Nanobody design against the sulfurtransferase TusA from Gammaproteobacteria

Target sequence: MTSQSDKQLVVEIIDATGLKCPEPVMLLRNALRQVEGGTCLKLLATDPSTVRDVPTMCRFMHHQLVSQKEADGRYEFVVSARTLSPQD

Starting nanobody, numbered sequentially along the chain: QWQLVESGGGLVQAGGSLRLSCTASGRTLSDYGVGWYRQTAGNEREWVAFISALGLTFYADSVKGRFTISRDNAKNTVYLQMNSLKPEDTAVYYCARKEGPFIGTGRNAYWGQGTPVTVSS

A model of the two together, with the target as the first chain:
Amino acid sequence: MTSQSDKQLVVEIIDATGLKCPEPVMLLRNALRQVEGGTCLKLLATDPSTVRDVPTMCRFMHHQLVSQKEADGRYEFVVSARTLSPQD
Amino acid sequence: QWQLVESGGGLVQAGGSLRLSCTASGRTLSDYGVGWYRQTAGNEREWVAFISALGLTFYADSVKGRFTISRDNAKNTVYLQMNSLKPEDTAVYYCARKEGPFIGTGRNAYWGQGTPVTVSS
Repeated sequence: MTSQSDKQLVVEIIDATGLKCPEPVMLLRNALRQVEGGTCLKLLATDPSTVRDVPTMCRFMHHQLVSQKEADGRYEFVVSARTLSPQD
Repeated sequence: QWQLVESGGGLVQAGGSLRLSCTASGRTLSDYGVGWYRQTAGNEREWVAFISALGLTFYADSVKGRFTISRDNAKNTVYLQMNSLKPEDTAVYYCARKEGPFIGTGRNAYWGQGTPVTVSS
């Protein structure tokens, strides 16, 4: 039985708690550029702007937003780095 | 000089509990987020739980509701309380301090030796 996500295990987290726009999305974007395609990273944030900014960045940069959760001022995003040549 | 030491692992029956400790020497943990990871032979480390410098906690889906991470800054220690243990929780558990927010430069560079946990069925 696999986890709720059909993607791979989260191998690393990006701690952006306490940071404000644009820092959380910038950290995630930079981290995704440094990993192999298909690698799953989790962003941990407290800034509500991430609800808009992270999905937008993923669409623009062609990363897959695997999951997004929100509770009690905490925002969590699992993102898989793009795996193929960019479609740009 | 800077060291993280994990302890509290051992052999436990399924359904049992263990509390792991991650204690730092040489430097204060209070200003840093601390994560717990686990690894089985031949596999990449899997992230398990994280506690931020602000005290916010986050958990992998596979352990949510069963594991609790906490910190005691006076003792320079982070704990992982593991309840309702399953055979699939068997692994070597590592704690790591985030050196910075980036994976590329702030990857969990300060790993401990690990503490083995075996959950028998």

All structures and binding changes here are computational predictions, not measurements.

Q: The binder's Ser52 grazes target Asp15 and Thr17, and its Phe102 grazes target Leu27. Does predicted binding get worse or better with S52I/F102D?

A: Far worse, most likely. The candidate cannot be placed reliably on the target. Isoleucine may crowd a tight spot, or a charged aspartate may sit poorly beside leucine. The starting sequence remains the working design.

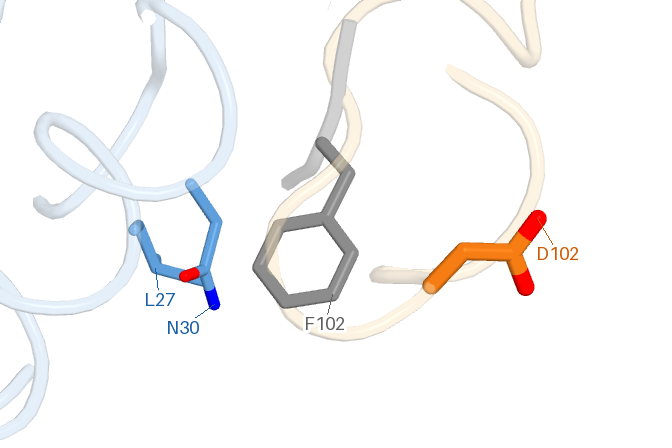
F102D near target Leu27 and Asn30, with the old side chain gray, the new one orange and target residues blue. Only one of the repeated predictions is pictured each time, with dashes for its possible hydrogen bonds; a bond that most other predictions lack is treated as absent in the text.

Q: Binder Phe102 and Gly104 lightly brush target Leu27 and Gln34, respectively. Is F102Y/G104I worth pursuing?

A: Not for binding, which is predicted to stay about the same. Tyr102 rests against target Leu19 and Leu27, and Ile104 against target Ile13 and Ile14, but binder Pro101 leaves Leu27. The gains and the loss may cancel, and neither replacement is kept.

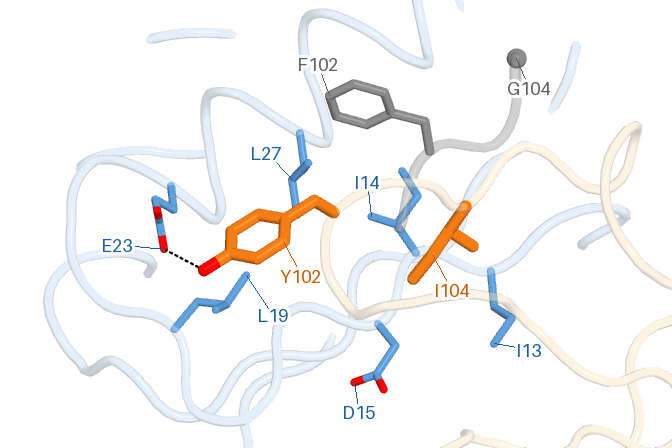
F102Y/G104I with target Ile13, Ile14, Leu19 and Leu27.

Q: Binder Phe58, in CDR2, lies against target Thr17, Leu44, Arg74 and Glu76, while Arg107 just reaches target Glu12. What is the verdict on F58W/R107A: tighter, looser or the same?

A: Looser, by prediction, so it is dropped. Trp58 keeps the same neighbors, but binder Trp47 loses its backbone hydrogen bond and packing with target Val10, and binder Phe50 leaves target Ile13. The larger ring may lever the nearby interface apart.

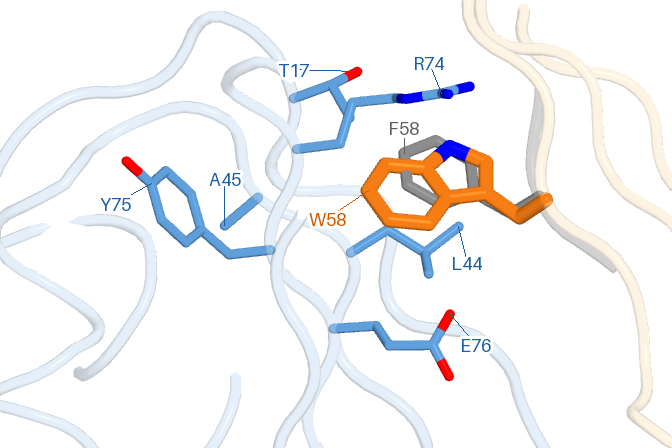
F58W among target Thr17, Leu44, Arg74 and Glu76.

Q: Binder Leu54 leans on target Thr17, and Ile103 on target Ala31. Does L54E/I103A enhance binding?

A: Yes, it is predicted to, and this becomes the working design. Glu54 only skims Thr17, and Ala103 has no lasting contact. Binder Lys98 gains packing with target Asp15, while Pro101 leaves target Leu27. These contacts do not readily explain the gain, which cannot be assigned to either replacement alone.

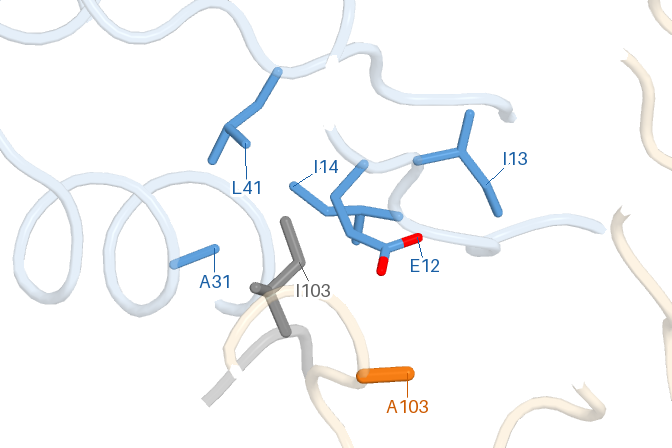
I103A near target Ile13, Ile14 and Ala31.

Q: Binder Phe50 covers target Ile13, Asp15 and Leu44, and Gly104 now grazes target Glu12. Is F50I/G104Y likely to make the binder stickier?

A: No, it is predicted to be far less sticky and is set aside. Ile50 misses Ile13, Tyr104 meets Asp15, and the binder shifts. Its Lys98 gains a hydrogen bond to the Asp15 backbone, but Trp47 parts from target Val10 and Tyr37 loses packing with target Glu12. The flat phenyl ring at 50 may help seat the binder, though the added tyrosine could also displace it.

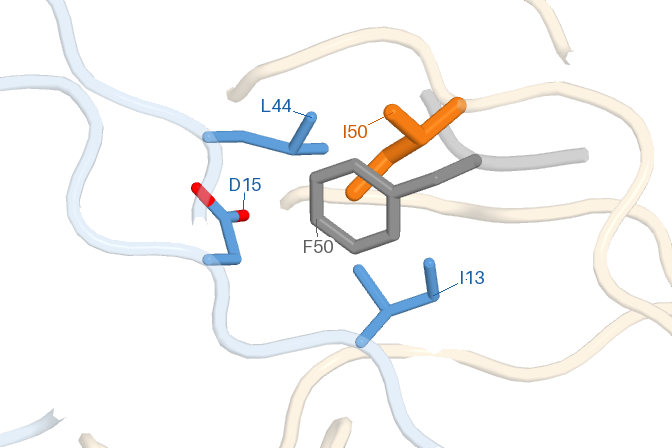
F50I beside target Ile13, Asp15 and Leu44.

Q: Binder Phe58 sits among target Thr17, Leu44, Arg74 and Glu76, while Phe102 now has no regular partner. Is F58L/F102L a gain or a loss for binding?

A: Seemingly a large loss in the model, so both phenylalanines stay. No dependable bound arrangement emerges. Leucine is still hydrophobic, but may lack the broad face needed to span the patch under position 58.

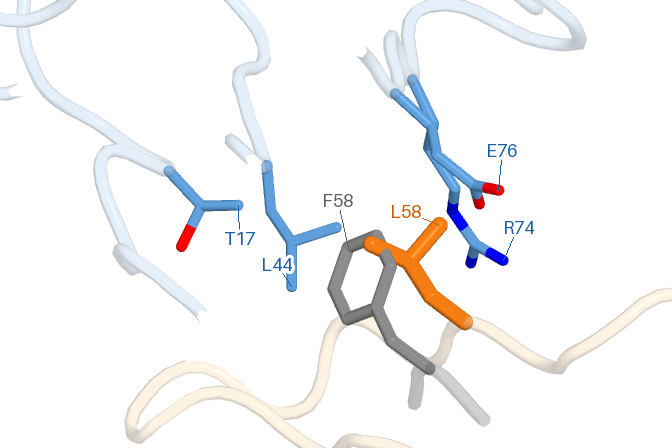
F58L with target Thr17, Leu44, Arg74 and Glu76.

Q: Binder Leu56 rests on target Arg74, and Ala103 has no stable contact. Does binding get worse or better with L56F/A103I?

A: Worse, the model suggests, and the working design stands. Phe56 adds target Thr46, Ile103 meets target Ile13, and binder Thr57 hydrogen-bonds to Arg74. However, the binder moves, losing the packing of its Tyr37 with target Glu12 and its Lys98 with target Asp15. The extra bulk may buy local contacts at the expense of overall fit.

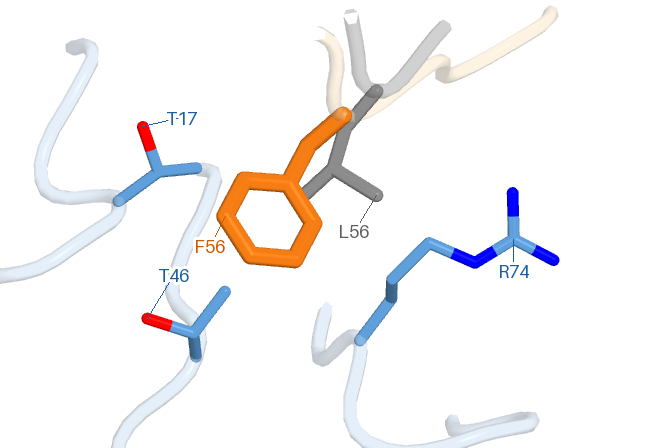
L56F near target Thr17, Thr46 and Arg74.

Q: With binder Leu56 against target Arg74, and Thr105 skimming target Gln34 and Val35, is L56Y/T105S worth pursuing?

A: No, it is predicted to bind worse. Tyr56 touches target Thr46 and Arg74, and Ser105 hydrogen-bonds to target Glu12. Those additions leave the decline unexplained, although both candidates with a ring at 56 fare worse, hinting that leucine fits better.

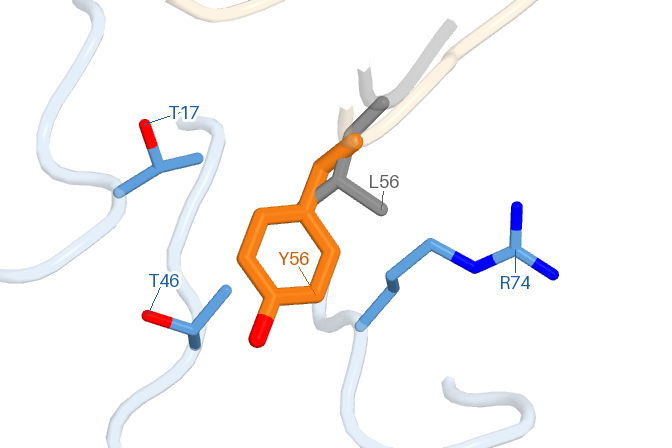
L56Y near target Thr17, Thr46 and Arg74.

Q: Binder Leu56 still contacts target Arg74, and Gly104 brushes target Glu12. Is binding with L56R/G104P tighter, looser or the same?

A: Much looser, as computed, and the candidate is discarded. It has no trustworthy docked position. Arginine at 56 would bring a positive charge up to Arg74, and proline may deny CDR3 a backbone shape that glycine allows.

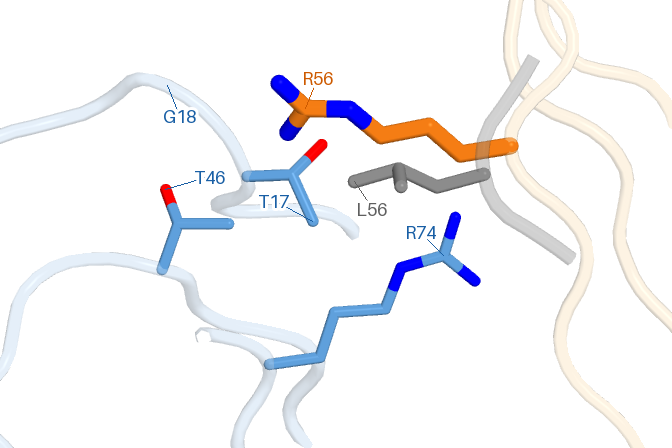
L56R with target Thr17, Gly18, Thr46 and Arg74.

Q: Binder Ser52 just reaches target Thr17, and Phe102 holds no lasting contact. Does S52H/F102V enhance binding?

A: No, it reduces predicted binding and is not kept. His52 hydrogen-bonds to Thr17, Val102 finds no partner, and binder Lys98 loses its packing with target Asp15. One new hydrogen bond may not repay the cost of fitting histidine in, or valine may alter the CDR3 loop.

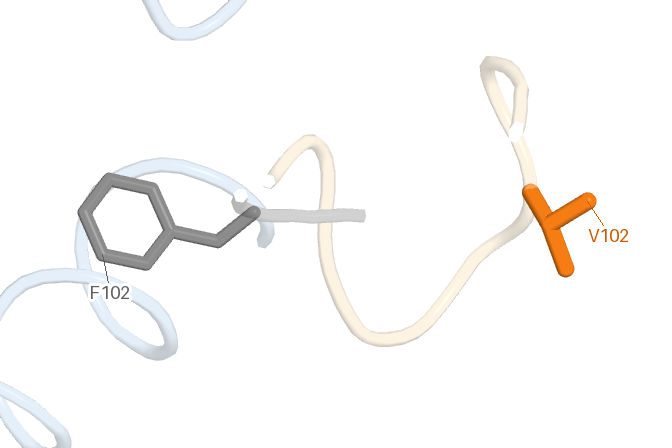
F102V, with no target residue close enough to draw.

Q: Binder Phe50 contacts target Ile13, Asp15 and Leu44, and Phe58 contacts target Thr17, Leu44, Arg74 and Glu76. Is F50V/F58R likely to be stickier?

A: No, it is expected to be far less sticky, so the rings stay. The model cannot settle on a complex. Removing both rings probably strips the hydrophobic cover from Leu44, and the new arginine could be repelled by Arg74.

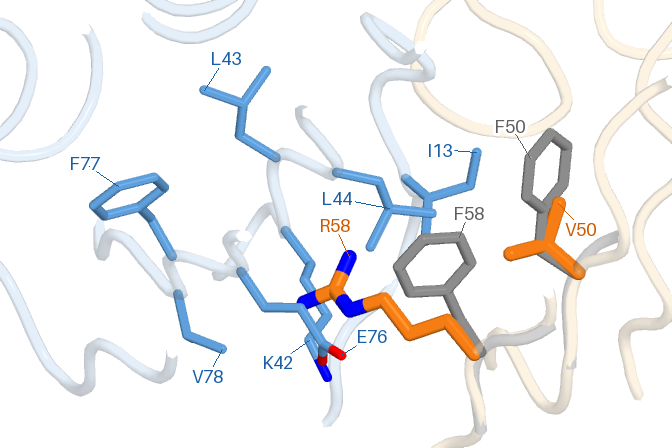
F50V/F58R with target Ile13, Lys42, Leu44 and Glu76.

Q: Binder Phe58 spans the target patch around Leu44 and Arg74, while Phe102 has no firm contact. Would you call F58M/F102Y a gain or a loss?

A: A large predicted loss, with no reliable placement, and it is passed over. Tyrosine at 102 is tolerated in an earlier candidate, so suspicion falls on Met58, whose flexible chain may be a poor substitute for a rigid ring.

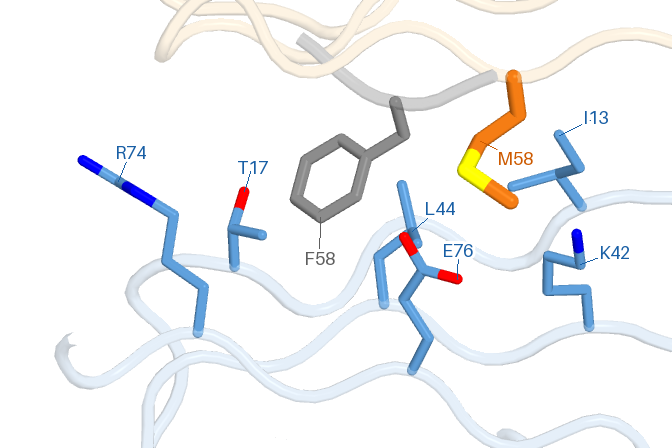
F58M among target Thr17, Leu44, Arg74 and Glu76.

Q: Binder Phe58 occupies that same patch, and Gly104 grazes target Glu12. Does binding get worse or better with F58L/G104Y?

A: Far worse, the model indicates, and nothing is carried forward. The bound position is again uncertain. Each replacement has already appeared in a much weaker predicted binder, so the missing ring at 58, the tyrosine at 104 or both could be responsible.

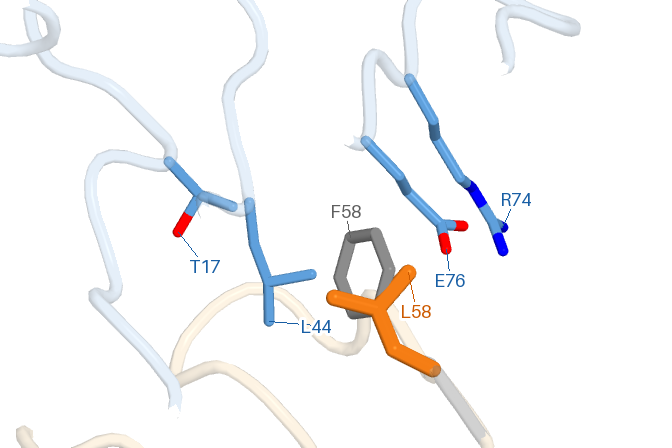
F58L beside target Thr17, Leu44, Arg74 and Glu76.

Q: Binder Thr57 makes a backbone hydrogen bond to target Arg74, and Lys98 lies against target Asp15. Is T57Y/K98L worth pursuing?

A: Not for binding; the prediction is about unchanged, and the working design stays. Tyr57 keeps the backbone bond, which needs no particular side chain. Leu98 only brushes target Ile13 and Asp15, and binder Tyr37 loses packing with target Glu12. Binder Pro101 may compensate by gaining a backbone hydrogen bond with Asp15 and contact with target Leu27.

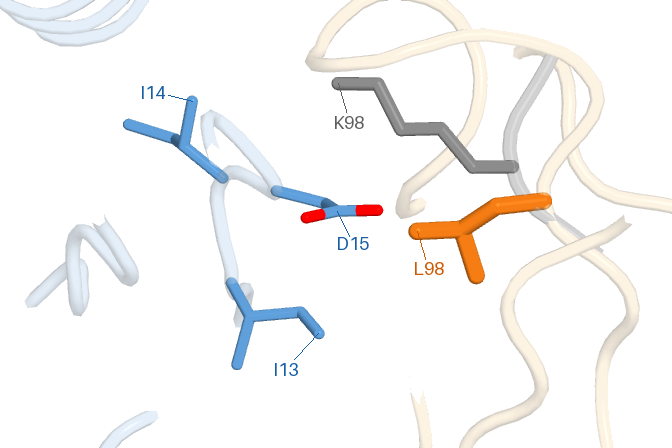
K98L near target Ile13, Ile14 and Asp15.

Q: Binder Gly104 skims target Glu12, and Asn108 currently has no persistent contact. What is the verdict on G104R/N108G: tighter, looser or the same?

A: Tighter, by prediction, and both replacements join the working design. Neither new residue holds on to the target, so direct contacts offer no explanation. Glycine may let CDR3 bend more comfortably, or arginine may be drawn loosely toward the target's acidic Glu12 and Asp15, but their effects cannot be separated.

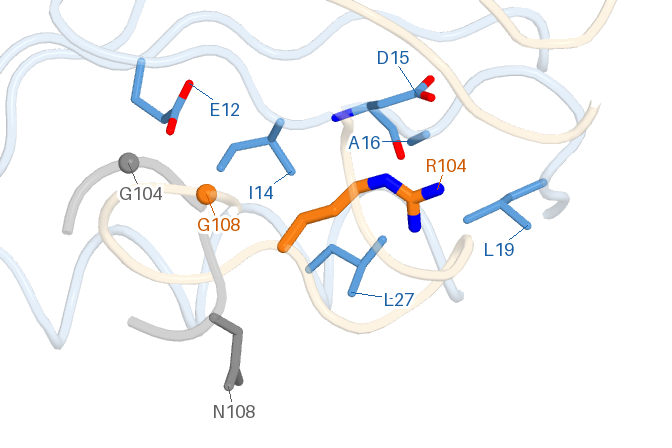
G104R/N108G with target Glu12, Ile14, Asp15 and Leu27.

Q: Binder Thr57 bonds through its backbone to target Arg74, while Arg104 has no fixed partner. Does T57W/R104F enhance binding?

A: No, modelled binding falls, and the pair is dropped. Trp57 lies against Arg74 without the hydrogen bond. Phe104 nestles among target Glu12, Ala31, Val35 and Leu41, and binder Glu44 and Phe102 reach target Val11 and Leu27, respectively. The lost bond or positive charge may outweigh all this added packing.

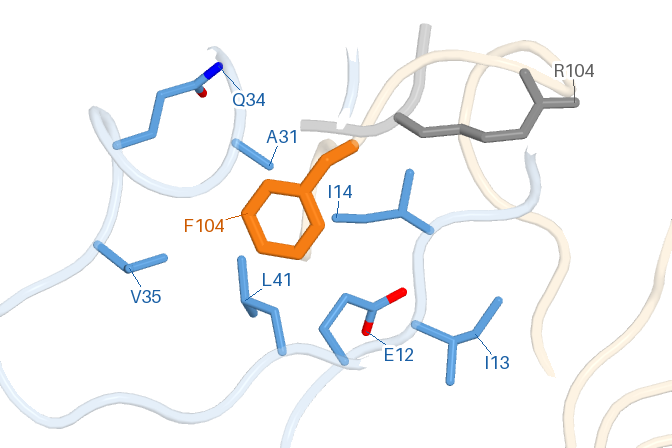
R104F among target Glu12, Ala31, Val35 and Leu41.

Q: Binder Ser52 lightly touches target Thr17, and Phe102 lacks a stable contact. Is S52G/F102V likely to make the binder stickier?

A: No, it is predicted to be less sticky and is not adopted. Gly52 loses touch with the target, though Val102 meets target Leu27 and binder Glu44 meets target Val11. Glycine may loosen CDR2, but F102V also appears in the unsuccessful histidine candidate and could be the shared cause.

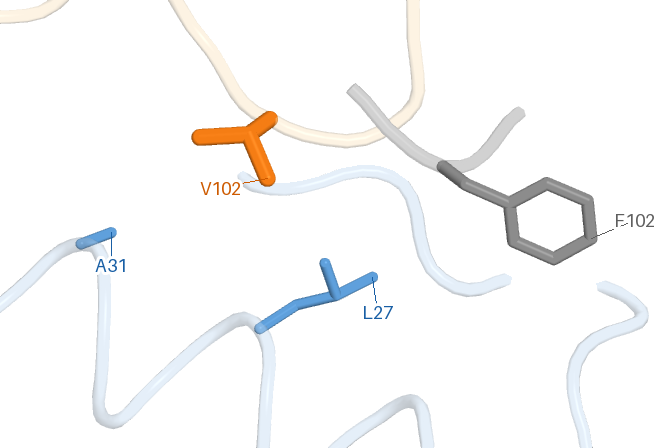
F102V near target Leu27 and Ala31.

Q: Binder Phe50 lies over target Ile13, Asp15 and Leu44, while Phe102 remains unengaged. Is F50W/F102W a gain or a loss?

A: Seemingly a loss in predicted binding, so it is left behind. Trp50 keeps those neighbors and hydrogen-bonds to Asp15, and Trp102 reaches target Ala31. Binder Lys98 and Thr105 add hydrogen bonds to target Asp15 and Glu12, and binder Glu44 touches target Val11. The contacts do not explain the loss, though the larger rings may strain the fit.

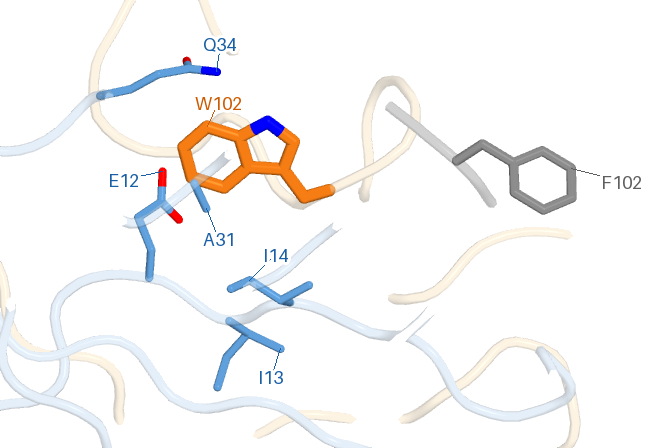
F102W near target Ile13, Ala31 and Gln34.

Q: Binder Lys98 forms a salt bridge with target Glu12, rests against target Ile13 and hydrogen-bonds to its backbone. Binder Arg104 has no lasting contact. Does binding get worse or better with K98E/R104G?

A: Far worse, as predicted by the model, and the working design is retained. No credible complex emerges. Glutamate at 98 would face the like-charged Glu12, and losing Arg104 removes another positive charge. Since leucine at 98 is tolerated earlier, repulsion seems a likelier cause than the loss of lysine alone.

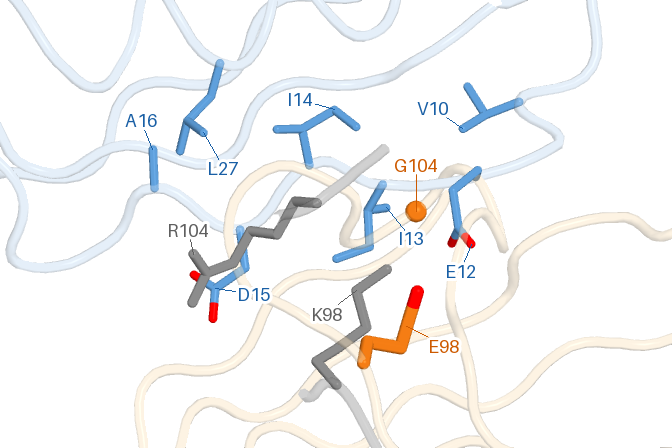
K98E/R104G with target Glu12, Ile13 and Asp15.

The best design overall carries L54E/I103A/G104R/N108G. It is predicted to bind far better than the start, with moderate confidence in its modelled interface.

Final sequence: QWQLVESGGGLVQAGGSLRLSCTASGRTLSDYGVGWYRQTAGNEREWVAFISAEGLTFYADSVKGRFTISRDNAKNTVYLQMNSLKPEDTAVYYCARKEGPFARTGRGAYWGQGTPVTVSS

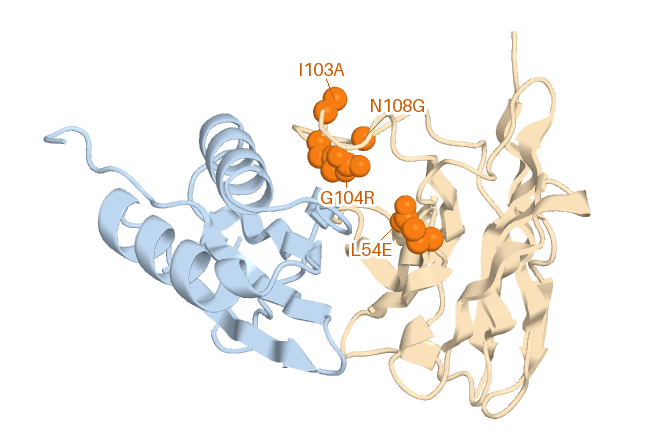
The final complex, with the target pale blue, the binder pale orange and side chains that differ from the start as orange spheres.

The predictions favor a binder that covers the target's strands with phenylalanines at 50 and 58, both meeting target Leu44. Beside them, binder Leu56 and the Thr57 backbone engage target Arg74. In the framework, which is never varied, Trp47 pairs its backbone with target Val10 and Tyr37 hydrogen-bonds to target Glu12. Binder Lys98 complements that glutamate, although a neutral leucine can be accommodated. The favored pairs, Glu54 with Ala103 and Arg104 with Gly108, make little direct contact and may act through loop shape or overall charge.

Because the replacements come in pairs, lessons about single positions remain inferences. The predictions argue against shrinking or enlarging the rings at binder positions 50 and 58, placing a ring or a positive charge at 56, replacing the small polar Ser52, or putting a negative charge at 98. They favor preserving the fit around target Glu12, Ile13, Leu44 and Arg74 over adding bulk for extra contacts.